# Editing an antibody against a Mycobacteriales receiver domain

The target is a cyclic-phosphate processing receiver domain-containing protein from Mycobacteriales, possibly just one domain of it.

Target sequence: MAPDVVGNRLKFSGRSAPVPVLSPPMKLFVDDLRDPPDTTWTVVRTSAEALEILRSGVLVTDLSLDHDLGGDDTSRPVVLYLAEYGGWPAIVRVHSANPVGIEWLTGMVERYGPGVSR

Starting antibody Fv: VH: QVQLQESGPGLVKPSETLSLTCTVSGGSVSSEDYDWGWIRQPPGKGLEWIGSIDYDRITSYNPSLKSRVTISVDTSKNQFSLKMNSMTAADTAVYYCARQIRIYSGPNGPGFLGGFDYWGQGTLVTVSS VL: QSALTQPPSVSGAPGQRVAISCTGSSANVGTGNGVHWYQQLPRTAPKLLIYGNNKRPSGVPDRFSGSQSGTSASLVITGLQPEDEADYFCQSYDIRIKMNVFGTGTKVTVL

Structure prediction before any mutation:
Amino acid sequence: MAPDVVGNRLKFSGRSAPVPVLSPPMKLFVDDLRDPPDTTWTVVRTSAEALEILRSGVLVTDLSLDHDLGGDDTSRPVVLYLAEYGGWPAIVRVHSANPVGIEWLTGMVERYGPGVSR
Amino acid sequence: QVQLQESGPGLVKPSETLSLTCTVSGGSVSSEDYDWGWIRQPPGKGLEWIGSIDYDRITSYNPSLKSRVTISVDTSKNQFSLKMNSMTAADTAVYYCARQIRIYSGPNGPGFLGGFDYWGQGTLVTVSS
Amino acid sequence: QSALTQPPSVSGAPGQRVAISCTGSSANVGTGNGVHWYQQLPRTAPKLLIYGNNKRPSGVPDRFSGSQSGTSASLVITGLQPEDEADYFCQSYDIRIKMNVFGTGTKVTVL
Repeated sequence: MAPDVVGNRLKFSGRSAPVPVLSPPMKLFVDDLRDPPDTTWTVVRTSAEALEILRSGVLVTDLSLDHDLGGDDTSRPVVLYLAEYGGWPAIVRVHSANPVGIEWLTGMVERYGPGVSR
Repeated sequence: QVQLQESGPGLVKPSETLSLTCTVSGGSVSSEDYDWGWIRQPPGKGLEWIGSIDYDRITSYNPSLKSRVTISVDTSKNQFSLKMNSMTAADTAVYYCARQIRIYSGPNGPGFLGGFDYWGQGTLVTVSS
Repeated sequence: QSALTQPPSVSGAPGQRVAISCTGSSANVGTGNGVHWYQQLPRTAPKLLIYGNNKRPSGVPDRFSGSQSGTSASLVITGLQPEDEADYFCQSYDIRIKMNVFGTGTKVTVL
């Protein structure tokens, strides 16, 4: 009667021990206003939300960054966190149209990260 | 030489959905160098950007229109399209498709936006019963 | 700001100089994206006239020039000719609201 899987849990032959939940790798799209190319992306709207995910230990394989995130918020704290602590997604894109923001983000990702992908 | 041509109905009833298609010839909608935009102009009035789609299919919309606009691309037909719901008389305008230059600062760097260098001829859409 | 401010009209005699202002904000005209200008002849689509503040596409006469300073831009037409009678629009990208913003438009009349 008990469900074999609730969310992403599995059961052992002893019938009640859960298997640890594993999150799938994530493609993370950081933008306060625009929508990502498709539904395979997880969208966050602030630097704080992006940092919460990166600090959680979830594997992020693709990161796409806008620069300006509304008000005084930018994605600069996200890049600074990765530059200091590592754990860069293998693929980093910048999709901002702010020339100052593009230069800053791209420079940091090239210098400390995997380089910017198109 | 690149040419853009709008196609779609010239008359739409109030509350219905406008669908327009822009056919691109002499170039590719898949080019990384360009964004593809829709711009409208009410008769005798100014230009209003509706939205754009880039090579990567990231969409950007005028915030005042975002709730009722969808822009898409069909690479197999070399076309991009506009869908606008809930049309009213205030939406009567000439609708243009246009190509926007994307300017890159390096070979792998992201690009920022330049001008609209090629425009379609425009199509008048009238919203009337 | 959903439109850049332009004077509604300017006029000049043939051979004279006219200037068209385009006023925005630090989020649009004042960014590094540049200000672009379009000429729209009656019943035609706009045509790119100036891009990146001051650059002319191939085929645009050198009597058309542009500049940008602070949150304002200017289009100057020298040696005004009858065929320059048209509507002129500036345009910039606004980095805060992430939209392309056109100016209100200026009708140039050749006297």

The site is mostly loops, including Asp32 to Asp35, Asp66, His95 to Asn98, and Arg118. Strands contribute Phe29 and Val94, and a helix adds Pro99, Ile102 and Thr106.

Antibody residues are marked HC (heavy chain) or LC (light chain) and numbered sequentially along each chain; unmarked residues are the target's. All structures and outcomes here are computed predictions, untested by experiment. Each step edits the baseline, the best design so far.

## Step 1: HC P107D + HC F112W + LC R96Q

Problem: The HC Pro107 backbone hydrogen-bonds to Arg118, HC Phe112 rests on Ala97 and Pro99, and LC Arg96 hydrogen-bonds to the Gly71 backbone. What does replacing them do?

Solution: The variant is predicted to bind more tightly and becomes the baseline. HC Trp112 sits against Pro99, while HC Asp107 and LC Gln96 only graze the target. The larger ring may outweigh the lost hydrogen bonds, though this step cannot separate the edits.

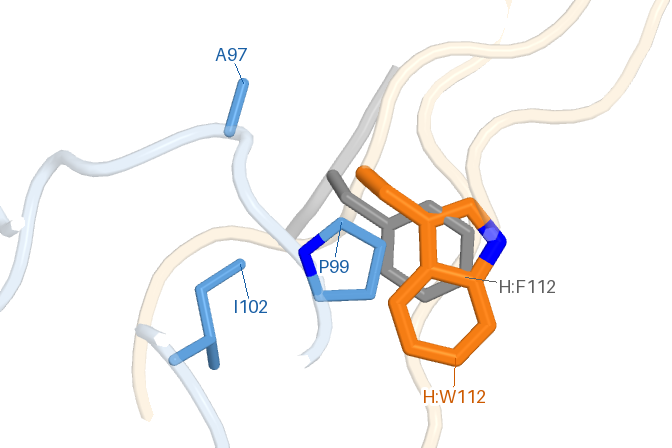
HC F112W near Ala97, Pro99 and Ile102, with the old side chain gray, the new one orange and target residues blue. In every panel, a dashed line is a polar contact in that particular model; the discussion ignores those that don't recur across predictions.

## Step 2: HC Y55V + HC R102F + HC G109H + HC L113A

Problem: HC Tyr55 grazes Arg118, HC Arg102 has no stable contact, HC Gly109 skims Val116 and Arg118, and HC Leu113 packs against Ala97. How do these edits fare?

Solution: They are expected to hurt greatly and are dropped. HC Ala113 only brushes Ala97, and the other new residues lack stable contacts. HC Ile58 also loses Arg34 and HC Pro110 loses Val94, suggesting a wider disturbance of packing.

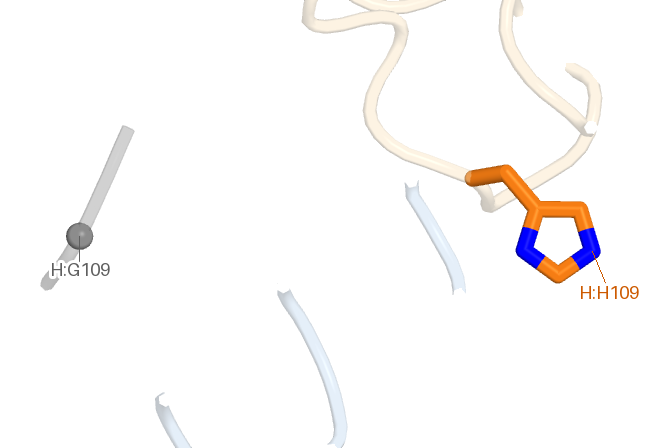
HC G109H, with the old binder overlaid on the new pose and no target residue close enough to draw.

## Step 3: HC G111L

Problem: HC Gly111 lightly touches Ser96, Ala97 and Ile102. What happens with leucine?

Solution: The edit is predicted to be strongly deleterious, so the baseline stays. No reliable pose emerges. The loop may need glycine's small size or backbone freedom.

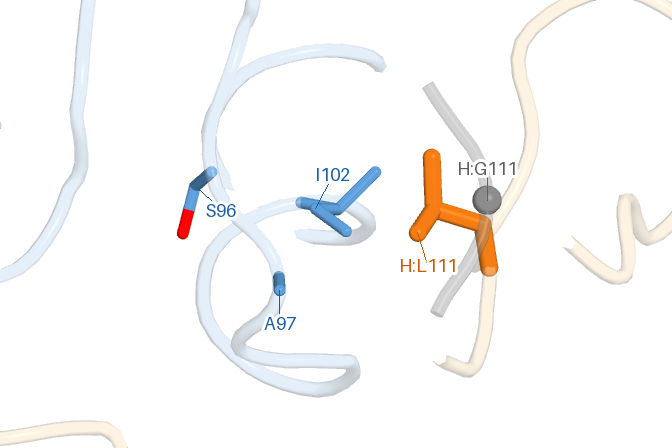
HC G111L beside Ser96, Ala97 and Ile102.

## Step 4: HC Y104H

Problem: HC Tyr104 lies against Arg118. What does histidine do here?

Solution: It is expected to help and joins the baseline. HC His104 has no lasting target contact, so the contacts do not explain the gain.

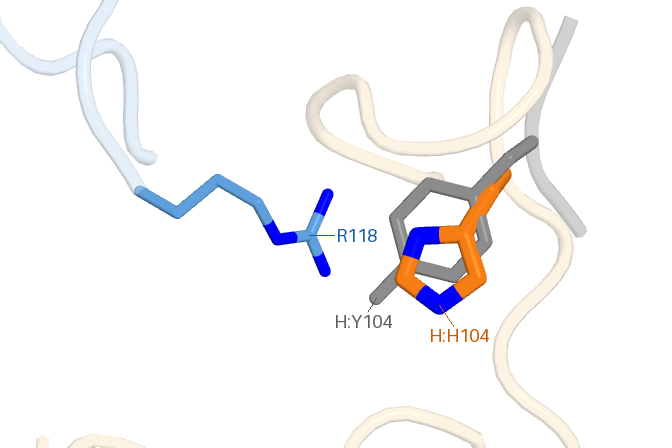
HC Y104H with Arg118.

## Step 5: HC E32V + HC N108W + LC N33M

Problem: HC Glu32 forms a salt bridge with Arg118, HC Asn108 packs against that arginine, and LC Asn33 hydrogen-bonds to the Ala97 backbone. How do hydrophobic replacements fare?

Solution: The variant is predicted to bind much more weakly and is discarded. HC Val32 has no stable contact, HC Trp108 meets Thr106, LC Met33 meets Pro99, and HC Leu113 loses Ala97. The new packing probably cannot repay the lost polar bonds.

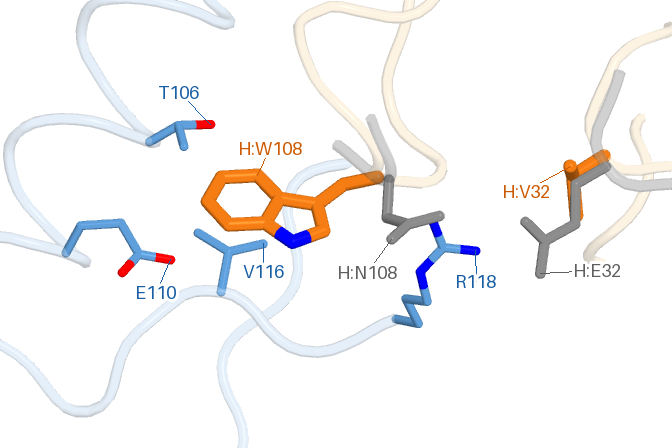
HC N108W + HC E32V with Thr106, Glu110, Val116 and Arg118.

## Step 6: HC D56I + HC S105W + HC W112V

Problem: HC Asp56 grazes Pro37, HC Ser105 grazes Ile102, and HC Trp112 rests on Pro99. What is the net effect?

Solution: The set is predicted to be neutral and is not kept. HC Ile56 brushes Pro37 and Arg93, HC Val112 retains Pro99, and HC Trp105 covers Ile102, Glu103 and Thr106. Backbone hydrogen bonds also appear elsewhere. These gains may offset the smaller side chain at HC 112.

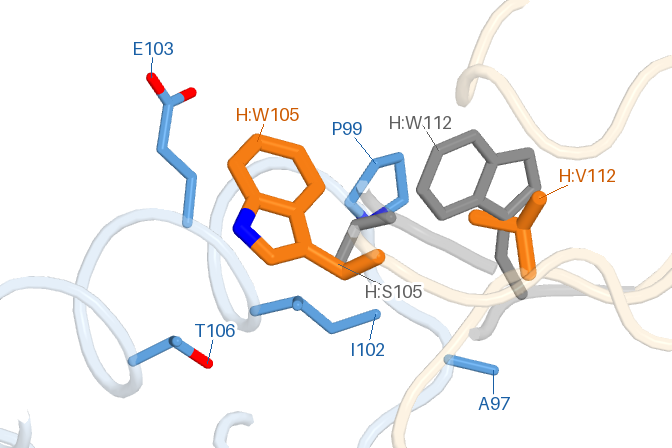
HC W112V + HC S105W with Ala97, Pro99, Ile102, Glu103 and Thr106.

## Step 7: HC D56S + HC N108K + LC G32R

Problem: HC Asp56 skims Pro37, HC Asn108 lies against Arg118, and LC Gly32 skims Pro99. Does added positive charge matter?

Solution: Predicted binding is about the same, and the baseline stands. HC Ser56 and HC Lys108 keep the old contacts, while LC Arg32 packs against Pro99 and pairs with Glu103. The cost of shedding water may cancel this salt bridge's benefit.

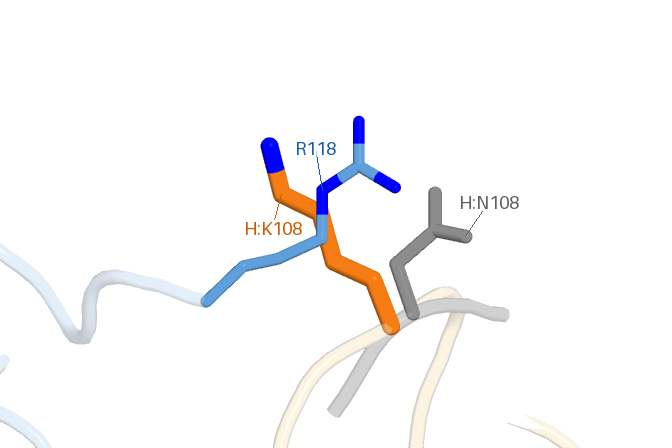
HC N108K beside Arg118.

## Step 8: HC S60L + HC G109Y + HC P110S

Problem: HC Ser60 meets Arg34, HC Gly109 has no stable contact, and HC Pro110 nestles against Val94 and Ile102. What follows from editing all three?

Solution: The edits are expected to hurt badly and are dropped. HC Leu60 keeps Arg34, HC Tyr109 only grazes the target, and HC Ser110 keeps its packing partners while hydrogen-bonding to the backbone from Val94 to Ser96. The contacts do not explain the loss; replacing glycine and proline may strain or loosen the loop.

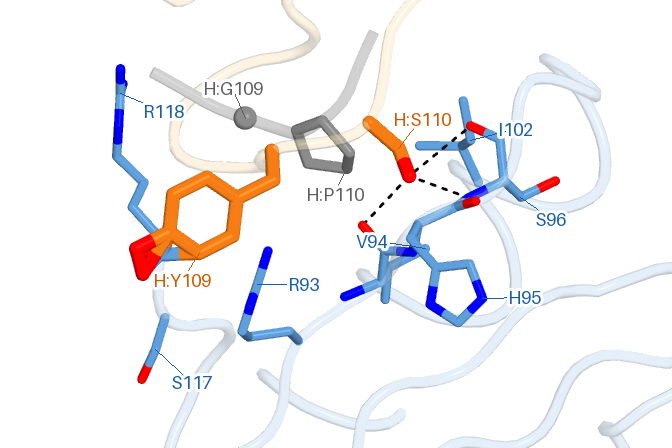
HC P110S + HC G109Y with Val94, His95, Ser96, Ile102 and Arg118.

## Step 9: HC W112F

Problem: HC Trp112 rests on Pro99. What does restoring phenylalanine do?

Solution: The variant is predicted to bind more weakly, so tryptophan stays. HC Phe112 still meets Pro99 but probably buries less surface. This isolated edit supports a contribution from tryptophan in step 1 and compensation for valine in step 6.

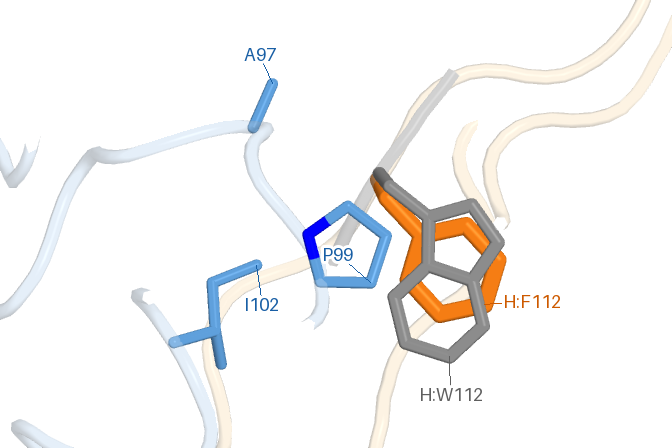
HC W112F near Ala97, Pro99 and Ile102.

## Step 10: HC N108R

Problem: HC Asn108 packs against Arg118. How does arginine fare in its place?

Solution: The edit is predicted to be neutral and is not adopted. HC Arg108 puts positive charge beside Arg118, the HC Glu32 salt bridge disappears, and LC Lys98 gains packing with Asp66. That bridge may therefore be dispensable.

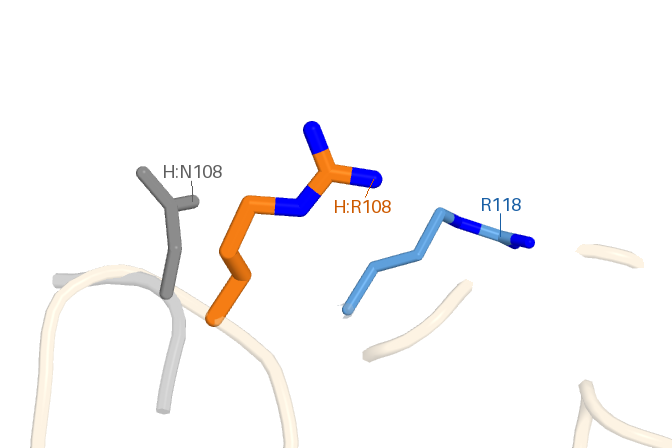
HC N108R beside Arg118.

## Step 11: HC R57G + HC H104N + HC W112F

Problem: HC Arg57 lies against Pro37, HC His104 has no lasting contact, and HC Trp112 covers Pro99. What do smaller residues do?

Solution: They are predicted to be deleterious and are discarded. HC Gly57 only brushes Pro37, HC Asn104 remains unengaged, and HC Phe112 meets Pro99 and Ile102. Given step 9, losing tryptophan probably contributes.

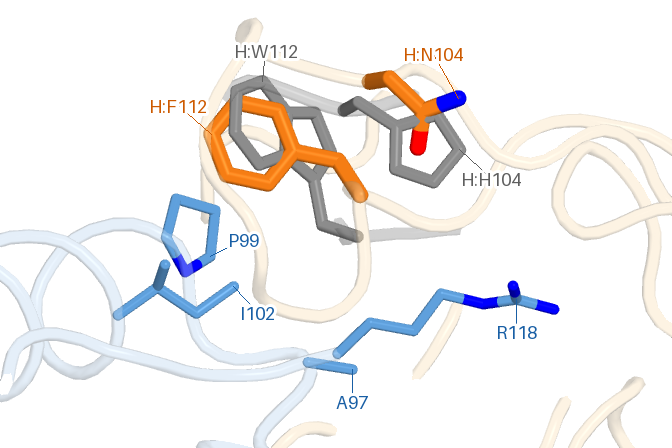
HC W112F + HC H104N with Ala97, Pro99, Ile102 and Arg118.

## Step 12: HC I58N + HC G111F + LC K98Y

Problem: HC Ile58 packs against Phe29, Arg34, Pro37 and His95, and HC Gly111 skims Ser96, Ala97 and Ile102. LC Lys98 forms salt bridges with Asp32 and Asp66, rests on Leu33 and hydrogen-bonds to the Asp68 backbone. What does replacing them do?

Solution: The variant is predicted to bind far more weakly and is dropped. It has no dependable pose. Lost hydrophobic packing, lost charge pairing or crowding at HC 111 could each be responsible.

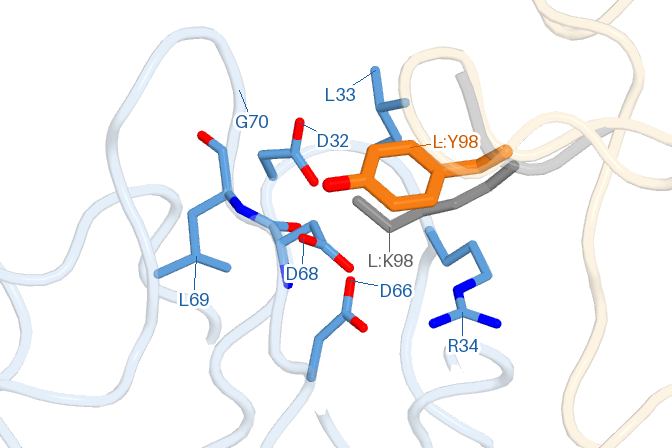
LC K98Y overlaid on the earlier pose, near Asp32, Leu33, Arg34, Asp66 and Asp68.

## Step 13: HC G111L

Problem: HC Gly111 still skims Ser96, Ala97 and Ile102. How does leucine fare with HC His104 in the baseline?

Solution: It is again expected to hurt greatly, and glycine stays. The pose is once more uncertain, suggesting that bulk is poorly tolerated in either background.

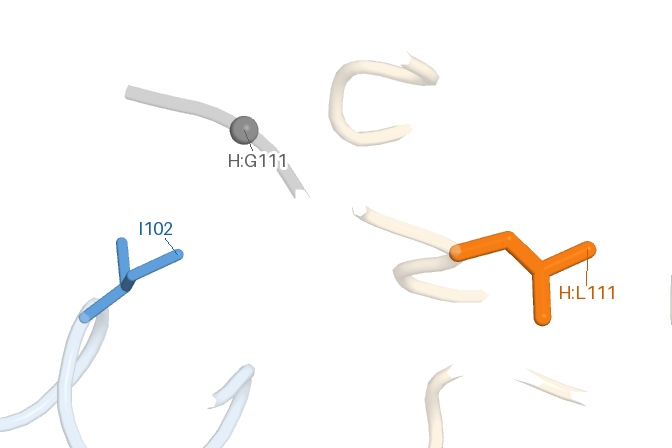
HC G111L overlaid on the earlier pose, beside Ile102.

## Step 14: HC R57E + HC I58Y + LC Y93L + LC K98R

Problem: HC Arg57 meets Pro37, HC Ile58 covers the Phe29 patch, LC Tyr93 rests on Ala97, and LC Lys98 pairs with Asp32 and Asp66. What do these edits do?

Solution: They are predicted to be strongly deleterious, leaving the baseline unchanged. Without a reliable pose, new contacts cannot be assigned. LC Arg98 preserves the charge, so its shape or the other edits may be at fault.

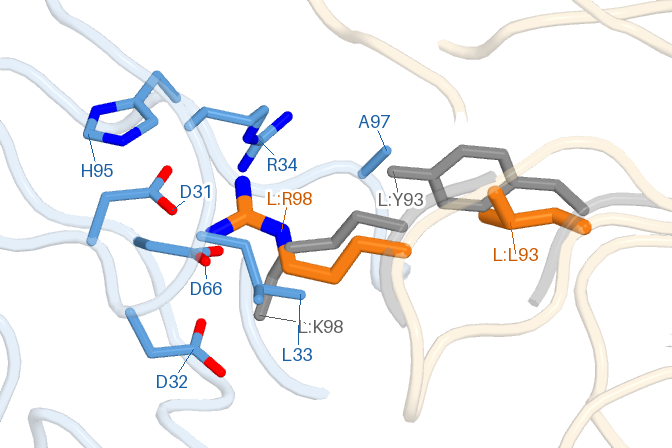
LC K98R + LC Y93L overlaid on the earlier pose, near Asp32, Asp66, His95 and Ala97.

## Step 15: HC I58L + HC S60G + LC T31S + LC I97K

Problem: HC Ile58 contacts Phe29, Arg34, Pro37 and His95, and HC Ser60 meets Arg34. LC Thr31 grazes Pro99, and LC Ile97 grazes Leu33. How does this combination fare?

Solution: It is predicted to be beneficial and is kept. HC Leu58 retains the old packing except with Pro37, while HC Gly60, LC Ser31 and LC Lys97 make only glancing contacts. Leucine may fit the patch better, but the contacts show no clear gain and no edit is isolated.

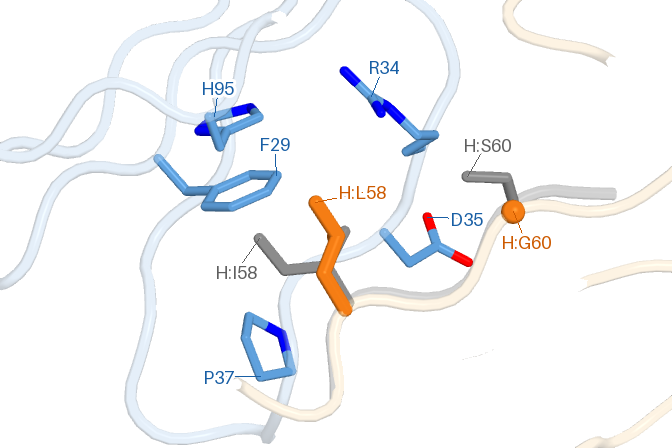
HC I58L + HC S60G with Phe29, Arg34, Asp35, Pro37 and His95.

## What the predictions favor

The best design carries the edits of steps 1, 4 and 15. It has a confidently modelled interface and is predicted to bind far more tightly than the start.

Final sequence: VH: QVQLQESGPGLVKPSETLSLTCTVSGGSVSSEDYDWGWIRQPPGKGLEWIGSIDYDRLTGYNPSLKSRVTISVDTSKNQFSLKMNSMTAADTAVYYCARQIRIHSGDNGPGWLGGFDYWGQGTLVTVSS VL: QSALTQPPSVSGAPGQRVAISCTGSSANVGSGNGVHWYQQLPRTAPKLLIYGNNKRPSGVPDRFSGSQSGTSASLVITGLQPEDEADYFCQSYDIQKKMNVFGTGTKVTVL

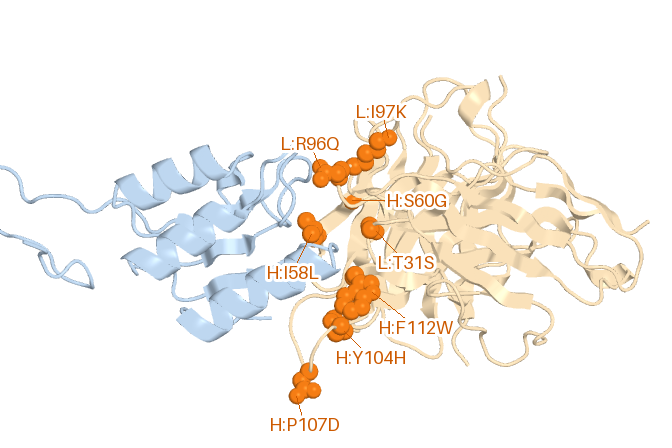
The final complex, with the target pale blue, the binder pale orange and side chains that differ from the start as orange spheres.

The predictions favor nonpolar packing around Ala97, Pro99 and Ile102, supplied by HC Trp112, HC Pro110, HC Leu113 and LC Tyr93. An aliphatic residue at HC 58 covers Phe29, Arg34 and His95. Among polar contacts, LC Lys98 pairs with Asp32 and Asp66, and LC Asn33 bonds to the Ala97 backbone. HC Glu32 pairs with Arg118, though that bridge appears less essential.

Single edits give the firmest guidance: tryptophan over phenylalanine at HC 112, histidine over tyrosine at HC 104, and glycine over leucine at HC 111. Combined edits argue more tentatively against disturbing HC Gly109 and HC Pro110 or trading polar anchors for hydrophobic groups. Extra hydrogen bonds or salt bridges do not by themselves ensure tighter predicted binding.